Researcher: The target is a bacterial recombinase family protein, possibly a single domain of it: MKLVGYARVSTRDQTVDPQRAALLAAGCDLIFDDTISGATKSRSGLDKAFAALTPGDVLVVWKLDRLGRSMQHVVNTVLDLDRRGIGFRSLTEAIDLTSST

The starting minibinder is: MSTKEKILNLMDELEKEVEKKEAKNDPELIKKQEKLKAQIKYMKDIVEQNFDDPNGRKFLYKVTKSGLKYYREFDAKKALELYKEIIKILEELQ

In silico complex, binder last:
């Protein structure tokens, strides 16, 4: 079981280290990130995080909005992980879908 | 009143009960309180935006059910009671 962290920051965010620190403190074995630069909506770090996840692993984000801005996209993403046997945890909201089902 | 409206009303009451707990001078309790407030806000957003979608209801149920342990640890009896009522309603919709 791996904990795979995902962080998303802007180029102006001088607090990128707190997200990574929170993910490390949560026990993440791998941390991928994306930096939003200008109008570009790059998610190559998120794609790498998804590629690293296998059944029994857990995706950990600092905050749910790091997965996307659309509620429907977040819902569908987390349900897709669940169908694959991949857990989900958000550190800011009290959400931990790794406990028994 | 619709099931959606009933759930939103319960979530409004839940939010008030979570906020009522005095956490002054207790940093760990303040953190728990803030996390629960963020969770409630997120659950309300799911209800307002995605309740009519079966995936939205399924996701809401999973999030809400998984949160029960945090409400037990929070030790606010009325909040826990309201939270369990919300879970029961969501379970019946599955």
């Amino acid at each position: 079981m791996k904990l795979v962290g995902y962080a998303r920051v802007s180029t102006r965010d001088q607090t990128v280290d707190p997200q990574r620190a929170a993910l490390l403190a949560a026990g993440c074995d791998l941390i991928f990130d994306d930096t939003i630069s200008g109008a570009t909506k790059s998610r190559s770090g998120l794609d790498k995080a998804f590629a690293a996840l296998t059944p029994g692993d857990v995706l950990v984000v600092w905050k749910l909005d790091r997965l996307g801005r659309s509620m429907q996209h977040v819902v569908n993403t987390v349900l897709d992980l669940d169908r694959r046997g991949i857990g989900f945890r958000s550190l800011t909201e009290a959400i931990d879908l790794t406990s028994s089902t | 009143m619709s099931t959606k409206e009933k759930i939103l009303n319960l979530m409004d009451e839940l939010e008030k009960e979570v906020e009522k707990k005095e956490a002054k001078n207790d940093p760990e309790l303040i953190k728990k309180q803030e996390k629960l407030k963020a969770q409630i806000k997120y659950m309300k957003d799911i209800v307002e935006q995605n309740f009519d979608d079966p995936n939205g209801r399924k996701f809401l149920y999973k999030v809400t059910k998984s949160g029960l342990k945090y409400y037990r640890e929070f030790d606010a009896k009325k909040a826990l009671e309201l939270y369990k009522e919300i879970i029961k309603i969501l379970e019946e919709l599955q």

Modeller: All the structures and binding effects here are predicted by computation; none is measured in a laboratory.

Researcher: The first step makes Q39I and I46V in the binder's helix 2. What happens?

Modeller: They give a predicted gain and become the current lead. Gln39 only grazes the target's Glu93 and Ala94, whereas Ile39 settles against Glu93 and Ile95. Val46 keeps the contact with target Met71, which binder Asp45 now also reaches. A branched hydrocarbon plausibly suits the surface near Ile95 better than an amide, though either mutation could be responsible.

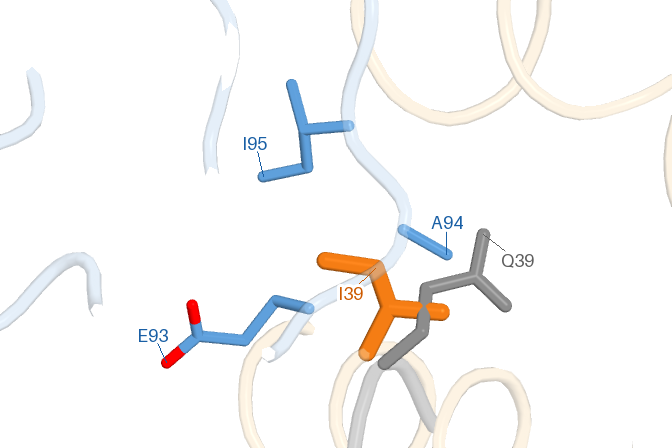
Q39I beside target Glu93, Ala94 and Ile95, with the old side chain gray, the new one orange and target residues blue. Dashes in these pictures mark polar contacts in a single prediction; the text goes by what most predictions agree on, which may be fewer bonds.

Researcher: What about reversing one with V46I, alongside Y70R in helix 3?

Modeller: That is a predicted loss, so the lead stands. Ile46 still meets Met71. Arg70 keeps tyrosine's contact with target Ala94 and adds a hydrogen bond to its backbone, but binder Lys69 loses its salt bridge to target Asp96, and binder Ala38 leaves Glu93. The new bond may not repay those disruptions.

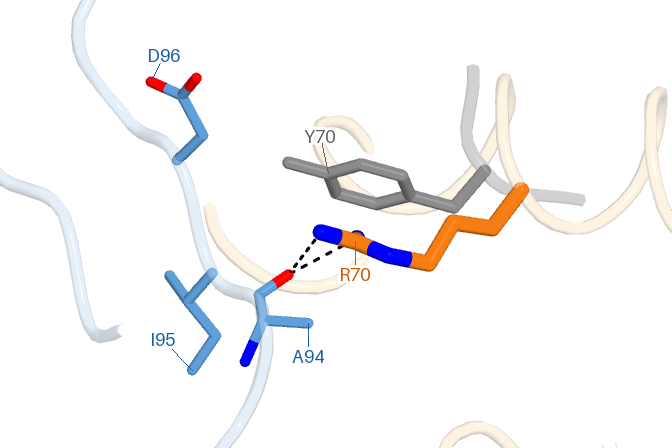
Y70R with target Ala94, Ile95 and Asp96.

Researcher: And D45I with Q49V, both in helix 2?

Modeller: The predicted loss is large. Both original residues lean on target Met71. Ile45 extends to Val75 as well, and Val49 moves to Gln72, but the binder shifts, pulling its Ile39 off Glu93 and Ile95 and its Val46 off Met71. Extra hydrophobic surface here seems to favor a poorer placement. Neither mutation is kept.

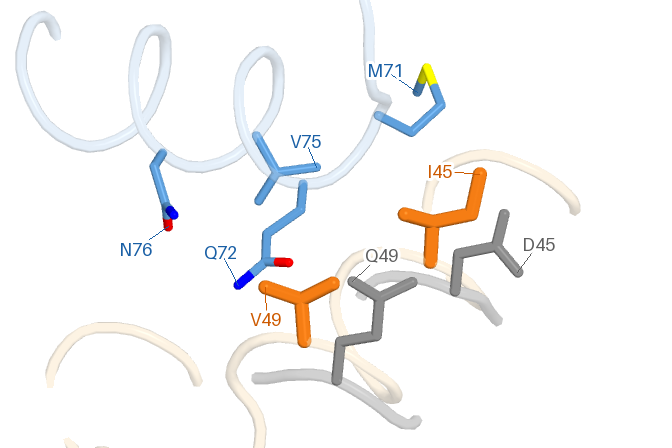
D45I and Q49V near target Met71, Gln72, Val75 and Asn76, with the old binder laid onto the new pose.

Researcher: How do F59M and S66N fare in helix 3?

Modeller: They bring a large predicted loss, with no reliable binding arrangement. In the lead, Phe59 rests on Val75, Val78 and Leu79, a hydrophobic patch on a target helix, while Ser66 skims target Asp96 and Leu97. Flexible methionine may fill the patch less well than a rigid ring, or asparagine may crowd its neighbors.

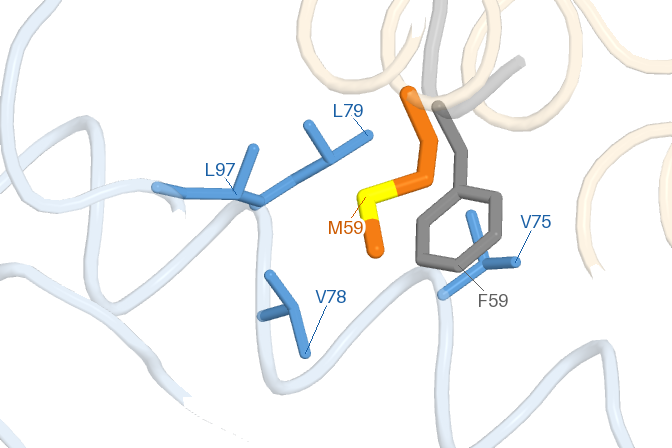
F59M with target Val75, Val78, Leu79 and Leu97.

Researcher: Suppose that helix takes F59P and K69F.

Modeller: Again the predicted loss is large, and the binder finds no dependable position. Proline removes the ring from the hydrophobic patch and tends to break helices. Phenylalanine at 69 cannot reproduce lysine's salt bridge to target Asp96. Either could be enough.

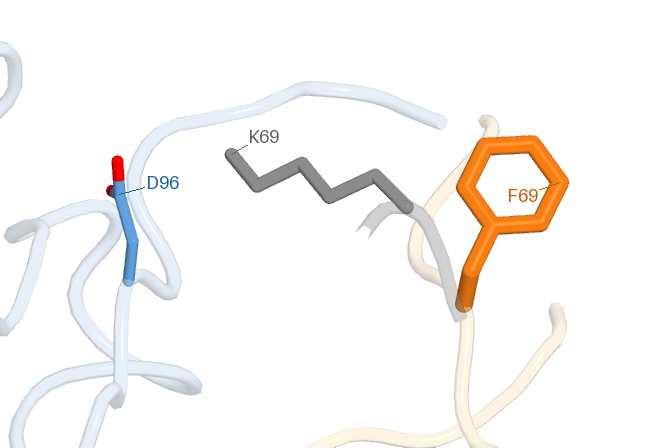
K69F near target Asp96, with the variant laid onto the earlier design's pose.

Researcher: What do K58I and K62N do, also in helix 3?

Modeller: The pair is set aside with a predicted loss. Ile58 lies against target Leu79, as lysine does. Lys62, however, forms a salt bridge with target Asp82, and the shorter, neutral asparagine hardly reaches it. Losing that charge pair is the likelier cause, despite a new contact between binder Val63 and target Leu97.

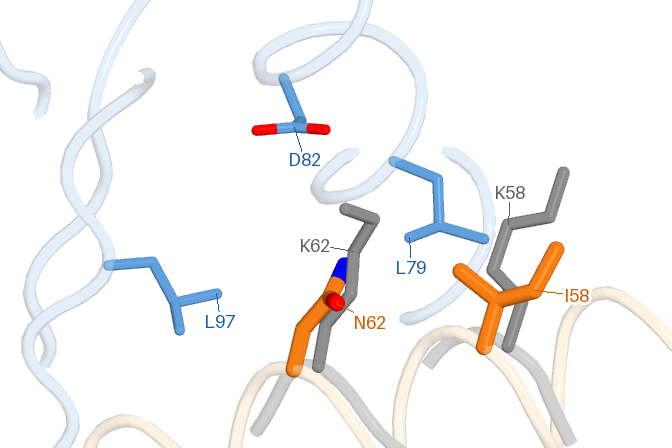
K62N and K58I with target Leu79, Asp82 and Leu97.

Researcher: Next, K35M in helix 2 with K58H in helix 3?

Modeller: A predicted loss leaves the lead unchanged. Met35 retains the contact with target Ala94, and His58 the one with Leu79, while binder Ala38 slips off Glu93. Each mutation gives up a positive charge, but the contacts do little to explain the result.

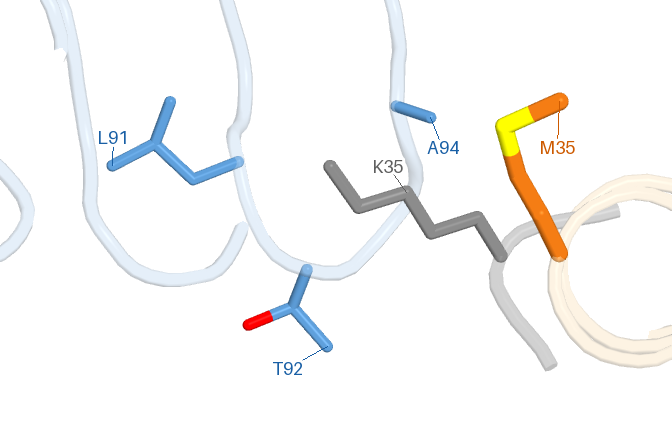
K35M beside target Leu91, Thr92 and Ala94.

Researcher: What if the step is D45N and K62Q?

Modeller: It produces a large predicted loss. Asn45 stays against target Met71, as aspartate does. Gln62 hydrogen-bonds to target Asp82 in place of the salt bridge. This suggests that a neutral partner is a poor substitute for lysine there, although the contacts alone hardly account for so steep a drop.

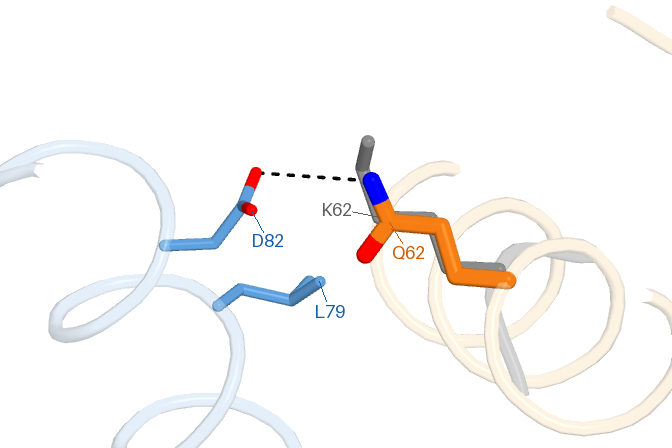
K62Q with target Leu79 and Asp82.

Researcher: How about tyrosines, N50Y in helix 2 and F59Y in helix 3?

Modeller: They cause a large predicted loss and leave the complex uncertain. Asn50 only brushes target Met71 and Gln72, so a bulky ring might not fit. Tyr59 keeps an aromatic ring but brings a hydroxyl to Val75, Val78 and Leu79, whose side chains offer no hydrogen-bond partner.

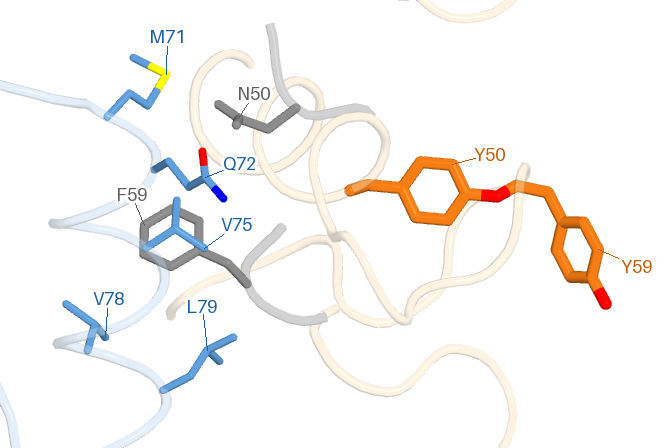
F59Y and N50Y near target Met71, Gln72, Val75, Val78 and Leu79, with the variant laid onto the earlier design's pose.

Researcher: And D53S, in the loop between those helices, with K58L?

Modeller: The prediction is essentially unchanged, and the lead stays. Asp53 has only a faint contact with target Gln72, which serine gives up. Leu58 takes over lysine's place against Leu79, so a hydrocarbon chain appears sufficient there, even without a charge.

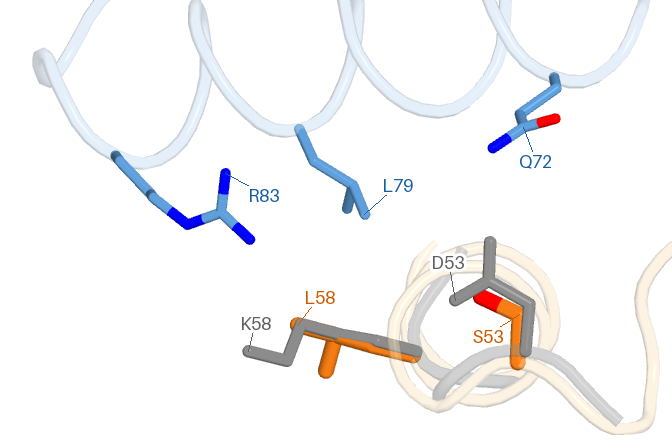
K58L and D53S with target Gln72, Leu79 and Arg83.

Researcher: What comes of A23V, in a binder loop, and Y70F?

Modeller: This step yields a predicted gain, and both mutations enter the current lead. Residue 23 has no lasting target contact either way. Tyr70 rests on target Ala94, while Phe70 spreads across Ala94, Ile95 and Asp96. Binder Leu36 and Ile39 also reach Ala94, though Ile39 leaves Ile95, and Lys35 gains a backbone-to-backbone hydrogen bond with Ala94. Removing the hydroxyl may let this target loop sit closer, but an indirect contribution from Val23 remains possible.

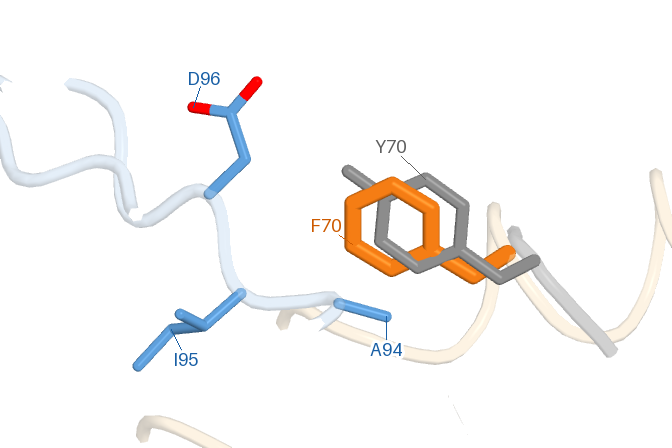
Y70F with target Ala94, Ile95 and Asp96.

Researcher: From that lead, what about Y42R and Q49H in helix 2?

Modeller: A large predicted loss rules them out. Tyr42 covers the target's hydrophobic Leu64 and Met71; arginine abandons them for a salt bridge with Glu93. His49 and Asp45 lose hold of Met71, and the Lys35 backbone bond and Leu36 contact with Ala94 disappear. The charge pair apparently cannot make up for so much lost packing.

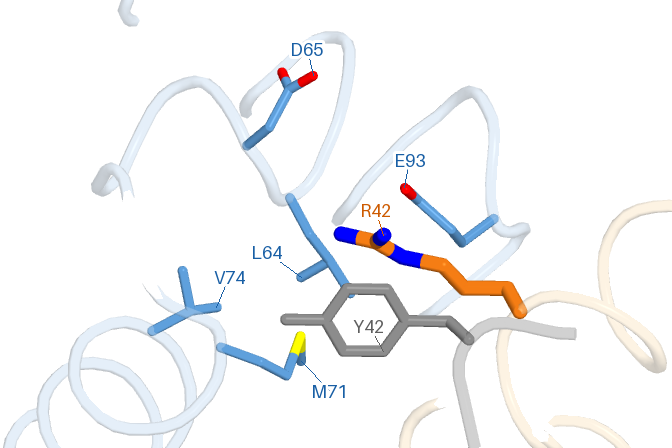
Y42R among target Leu64, Asp65, Met71, Val74 and Glu93.

Researcher: How does F59K with K62R turn out?

Modeller: As a large predicted loss, without a credible docked structure. Arginine could in principle preserve the salt bridge to target Asp82. Lysine at 59 would put a charge on the Val75, Val78 and Leu79 patch, where shedding water is costly, making it the stronger suspect.

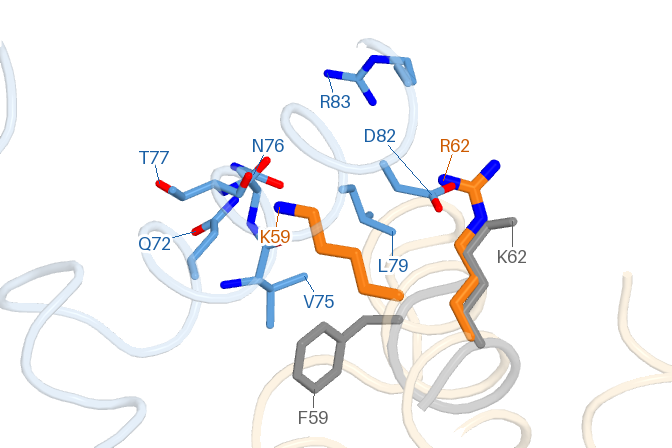
F59K and K62R near target Val75, Leu79, Asp82 and their neighbors, with the variant laid onto the earlier design's pose.

Researcher: And N55Y with F59L, both in helix 3?

Modeller: These also give a large predicted loss. Asn55 hydrogen-bonds to target Asn76 and touches Leu79; tyrosine goes to Arg83 instead. Leu59 keeps Val78 and Leu79 but misses Val75. The binder repositions, gaining a salt bridge from its Asp53 to Arg83 while Lys35, Leu36 and Ile39 lose their Ala94 interactions. Hydrophobicity alone may be insufficient at 59.

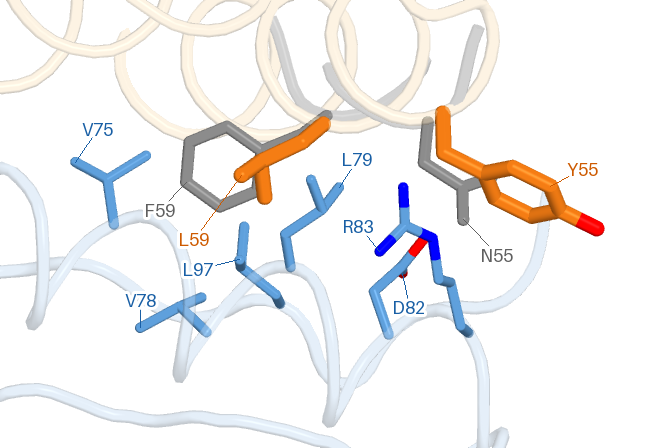
F59L and N55Y near target Val75, Val78, Leu79 and Arg83, with the old binder laid onto the new pose.

Researcher: What about a glycine in each helix, D45G and S66G?

Modeller: There is no appreciable predicted change, so the lead is retained. Contact with target Met71 fades at 45 and is lost at Gln49, while Gly66 only grazes the Leu97 that serine rests against. Neither side chain seems essential, which points toward K62Q as the costlier partner of D45N earlier.

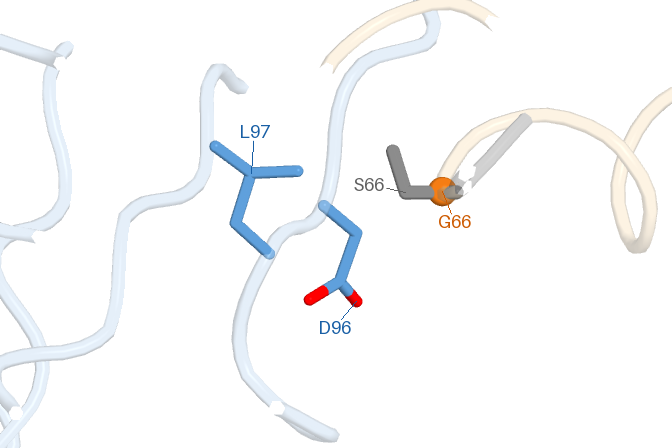
S66G with target Asp96 and Leu97.

Researcher: Suppose the step is V46F and F59N.

Modeller: The result is a large predicted loss, with no trustworthy placement. Val46 sits against target Met71, where phenylalanine may be too bulky. Small, polar asparagine is meanwhile a poor chemical match for the hydrophobic patch under Phe59.

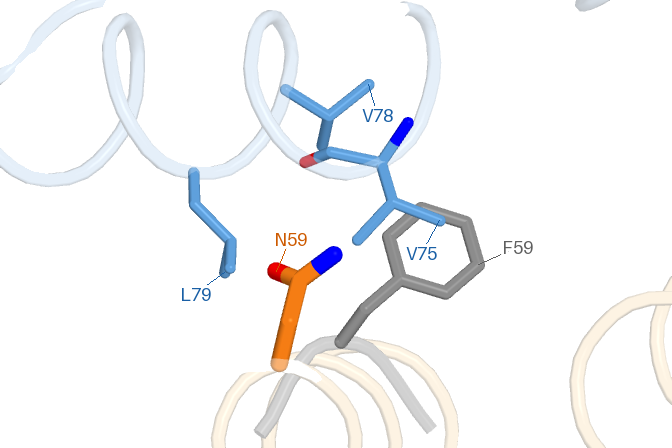
F59N near target Val75, Val78 and Leu79, with the variant laid onto the earlier design's pose.

Researcher: What follows from K35R and S66Y?

Modeller: A large predicted loss, and the binding mode becomes unclear. In the lead, Lys35 runs along target Thr92, Glu93 and Ala94 and hydrogen-bonds to the Leu91 backbone. Arginine's broader tip may not fit that loop. Position 66 tolerates glycine, but tyrosine could collide with target Leu97.

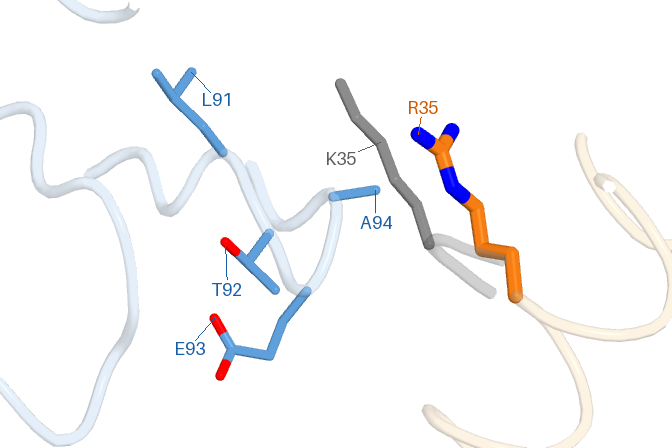
K35R with target Leu91, Thr92, Glu93 and Ala94.

Researcher: And N50A with K62I?

Modeller: The predicted loss is large here too, with no convincing complex. Alanine trims a side chain that scarcely meets target Met71 and Gln72. Isoleucine replaces Asp82's salt-bridge partner with a hydrocarbon, which seems the more damaging change.

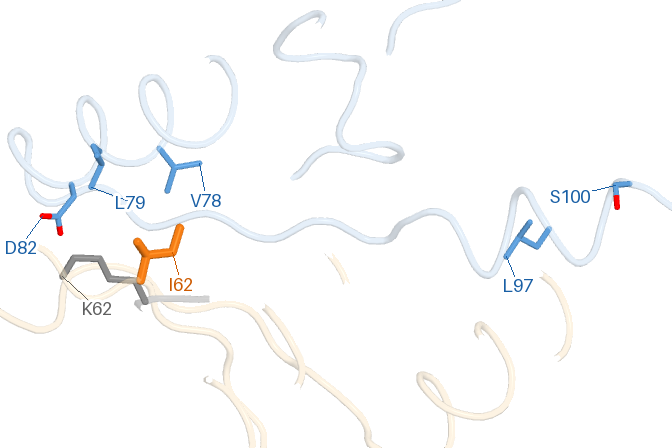
K62I with target Val78, Leu79, Asp82, Leu97 and Ser100.

Researcher: How do V63I and the reversal F70Y fare in helix 3?

Modeller: Together they show a large predicted loss and are dropped. Ile63 touches target Ile95, as valine does. Tyr70 retreats to Ala94 alone, the Lys35 backbone bond goes, and binder Leu36 and Ala38 leave the target loop. This largely undoes the contacts that arrive with Y70F, suggesting the hydroxyl interferes, though the larger Ile63 may contribute.

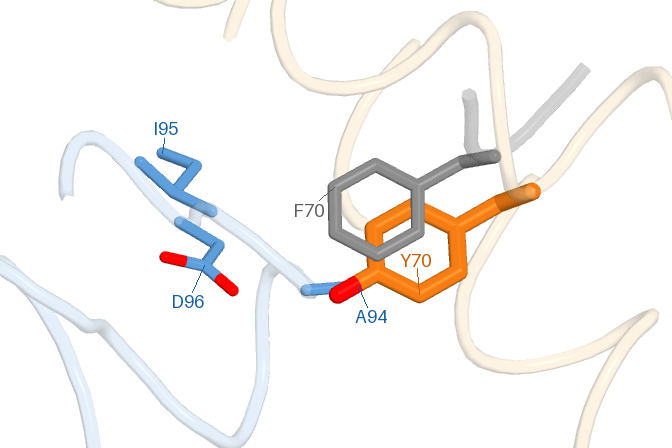
F70Y with target Ala94, Ile95 and Asp96.

Researcher: Which design is best overall?

Modeller: The one carrying A23V, Q39I, I46V and Y70F, with a large predicted gain over the start and a confidently modelled interface. Its sequence is: MSTKEKILNLMDELEKEVEKKEVKNDPELIKKQEKLKAIIKYMKDVVEQNFDDPNGRKFLYKVTKSGLKFYREFDAKKALELYKEIIKILEELQ

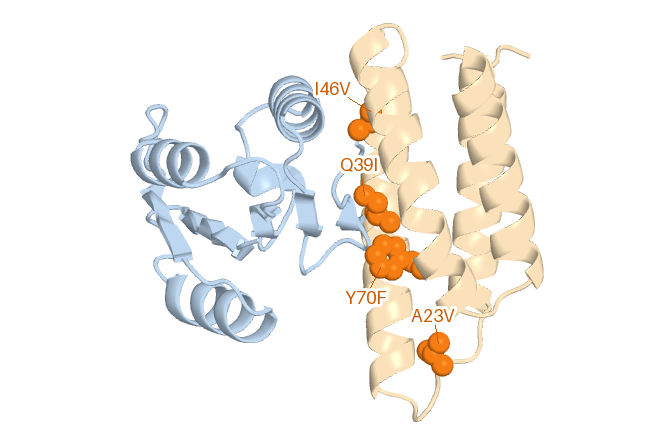
The final complex, with the target pale blue, the binder pale orange and side chains that differ from the start as orange spheres.

Researcher: What does this target want from a binder?

Modeller: The predictions favor hydrophobic packing flanked by matched charges, bearing in mind that every mutation comes paired with another. Binder Phe59 covers target Val75, Val78 and Leu79, and every step replacing it brings a large predicted loss. Tyr42 supplies a ring for Leu64 and Met71, with compact Val46 also on Met71. Around the target's Glu93 to Ile95, the preferred set is Lys35, Ile39, Val63 and a hydroxyl-free Phe70. Lys62 and Lys69 pair with target Asp82 and Asp96, and Asn55 hydrogen-bonds to Asn76.

Binder positions 45, 53 and 58 tolerate some substitutions, and 66 appears best kept small. The predictions disfavor polar or charged groups on the hydrophobic patches, neutral replacements for Lys62, and new contacts that come at the expense of the hold around target Ala94.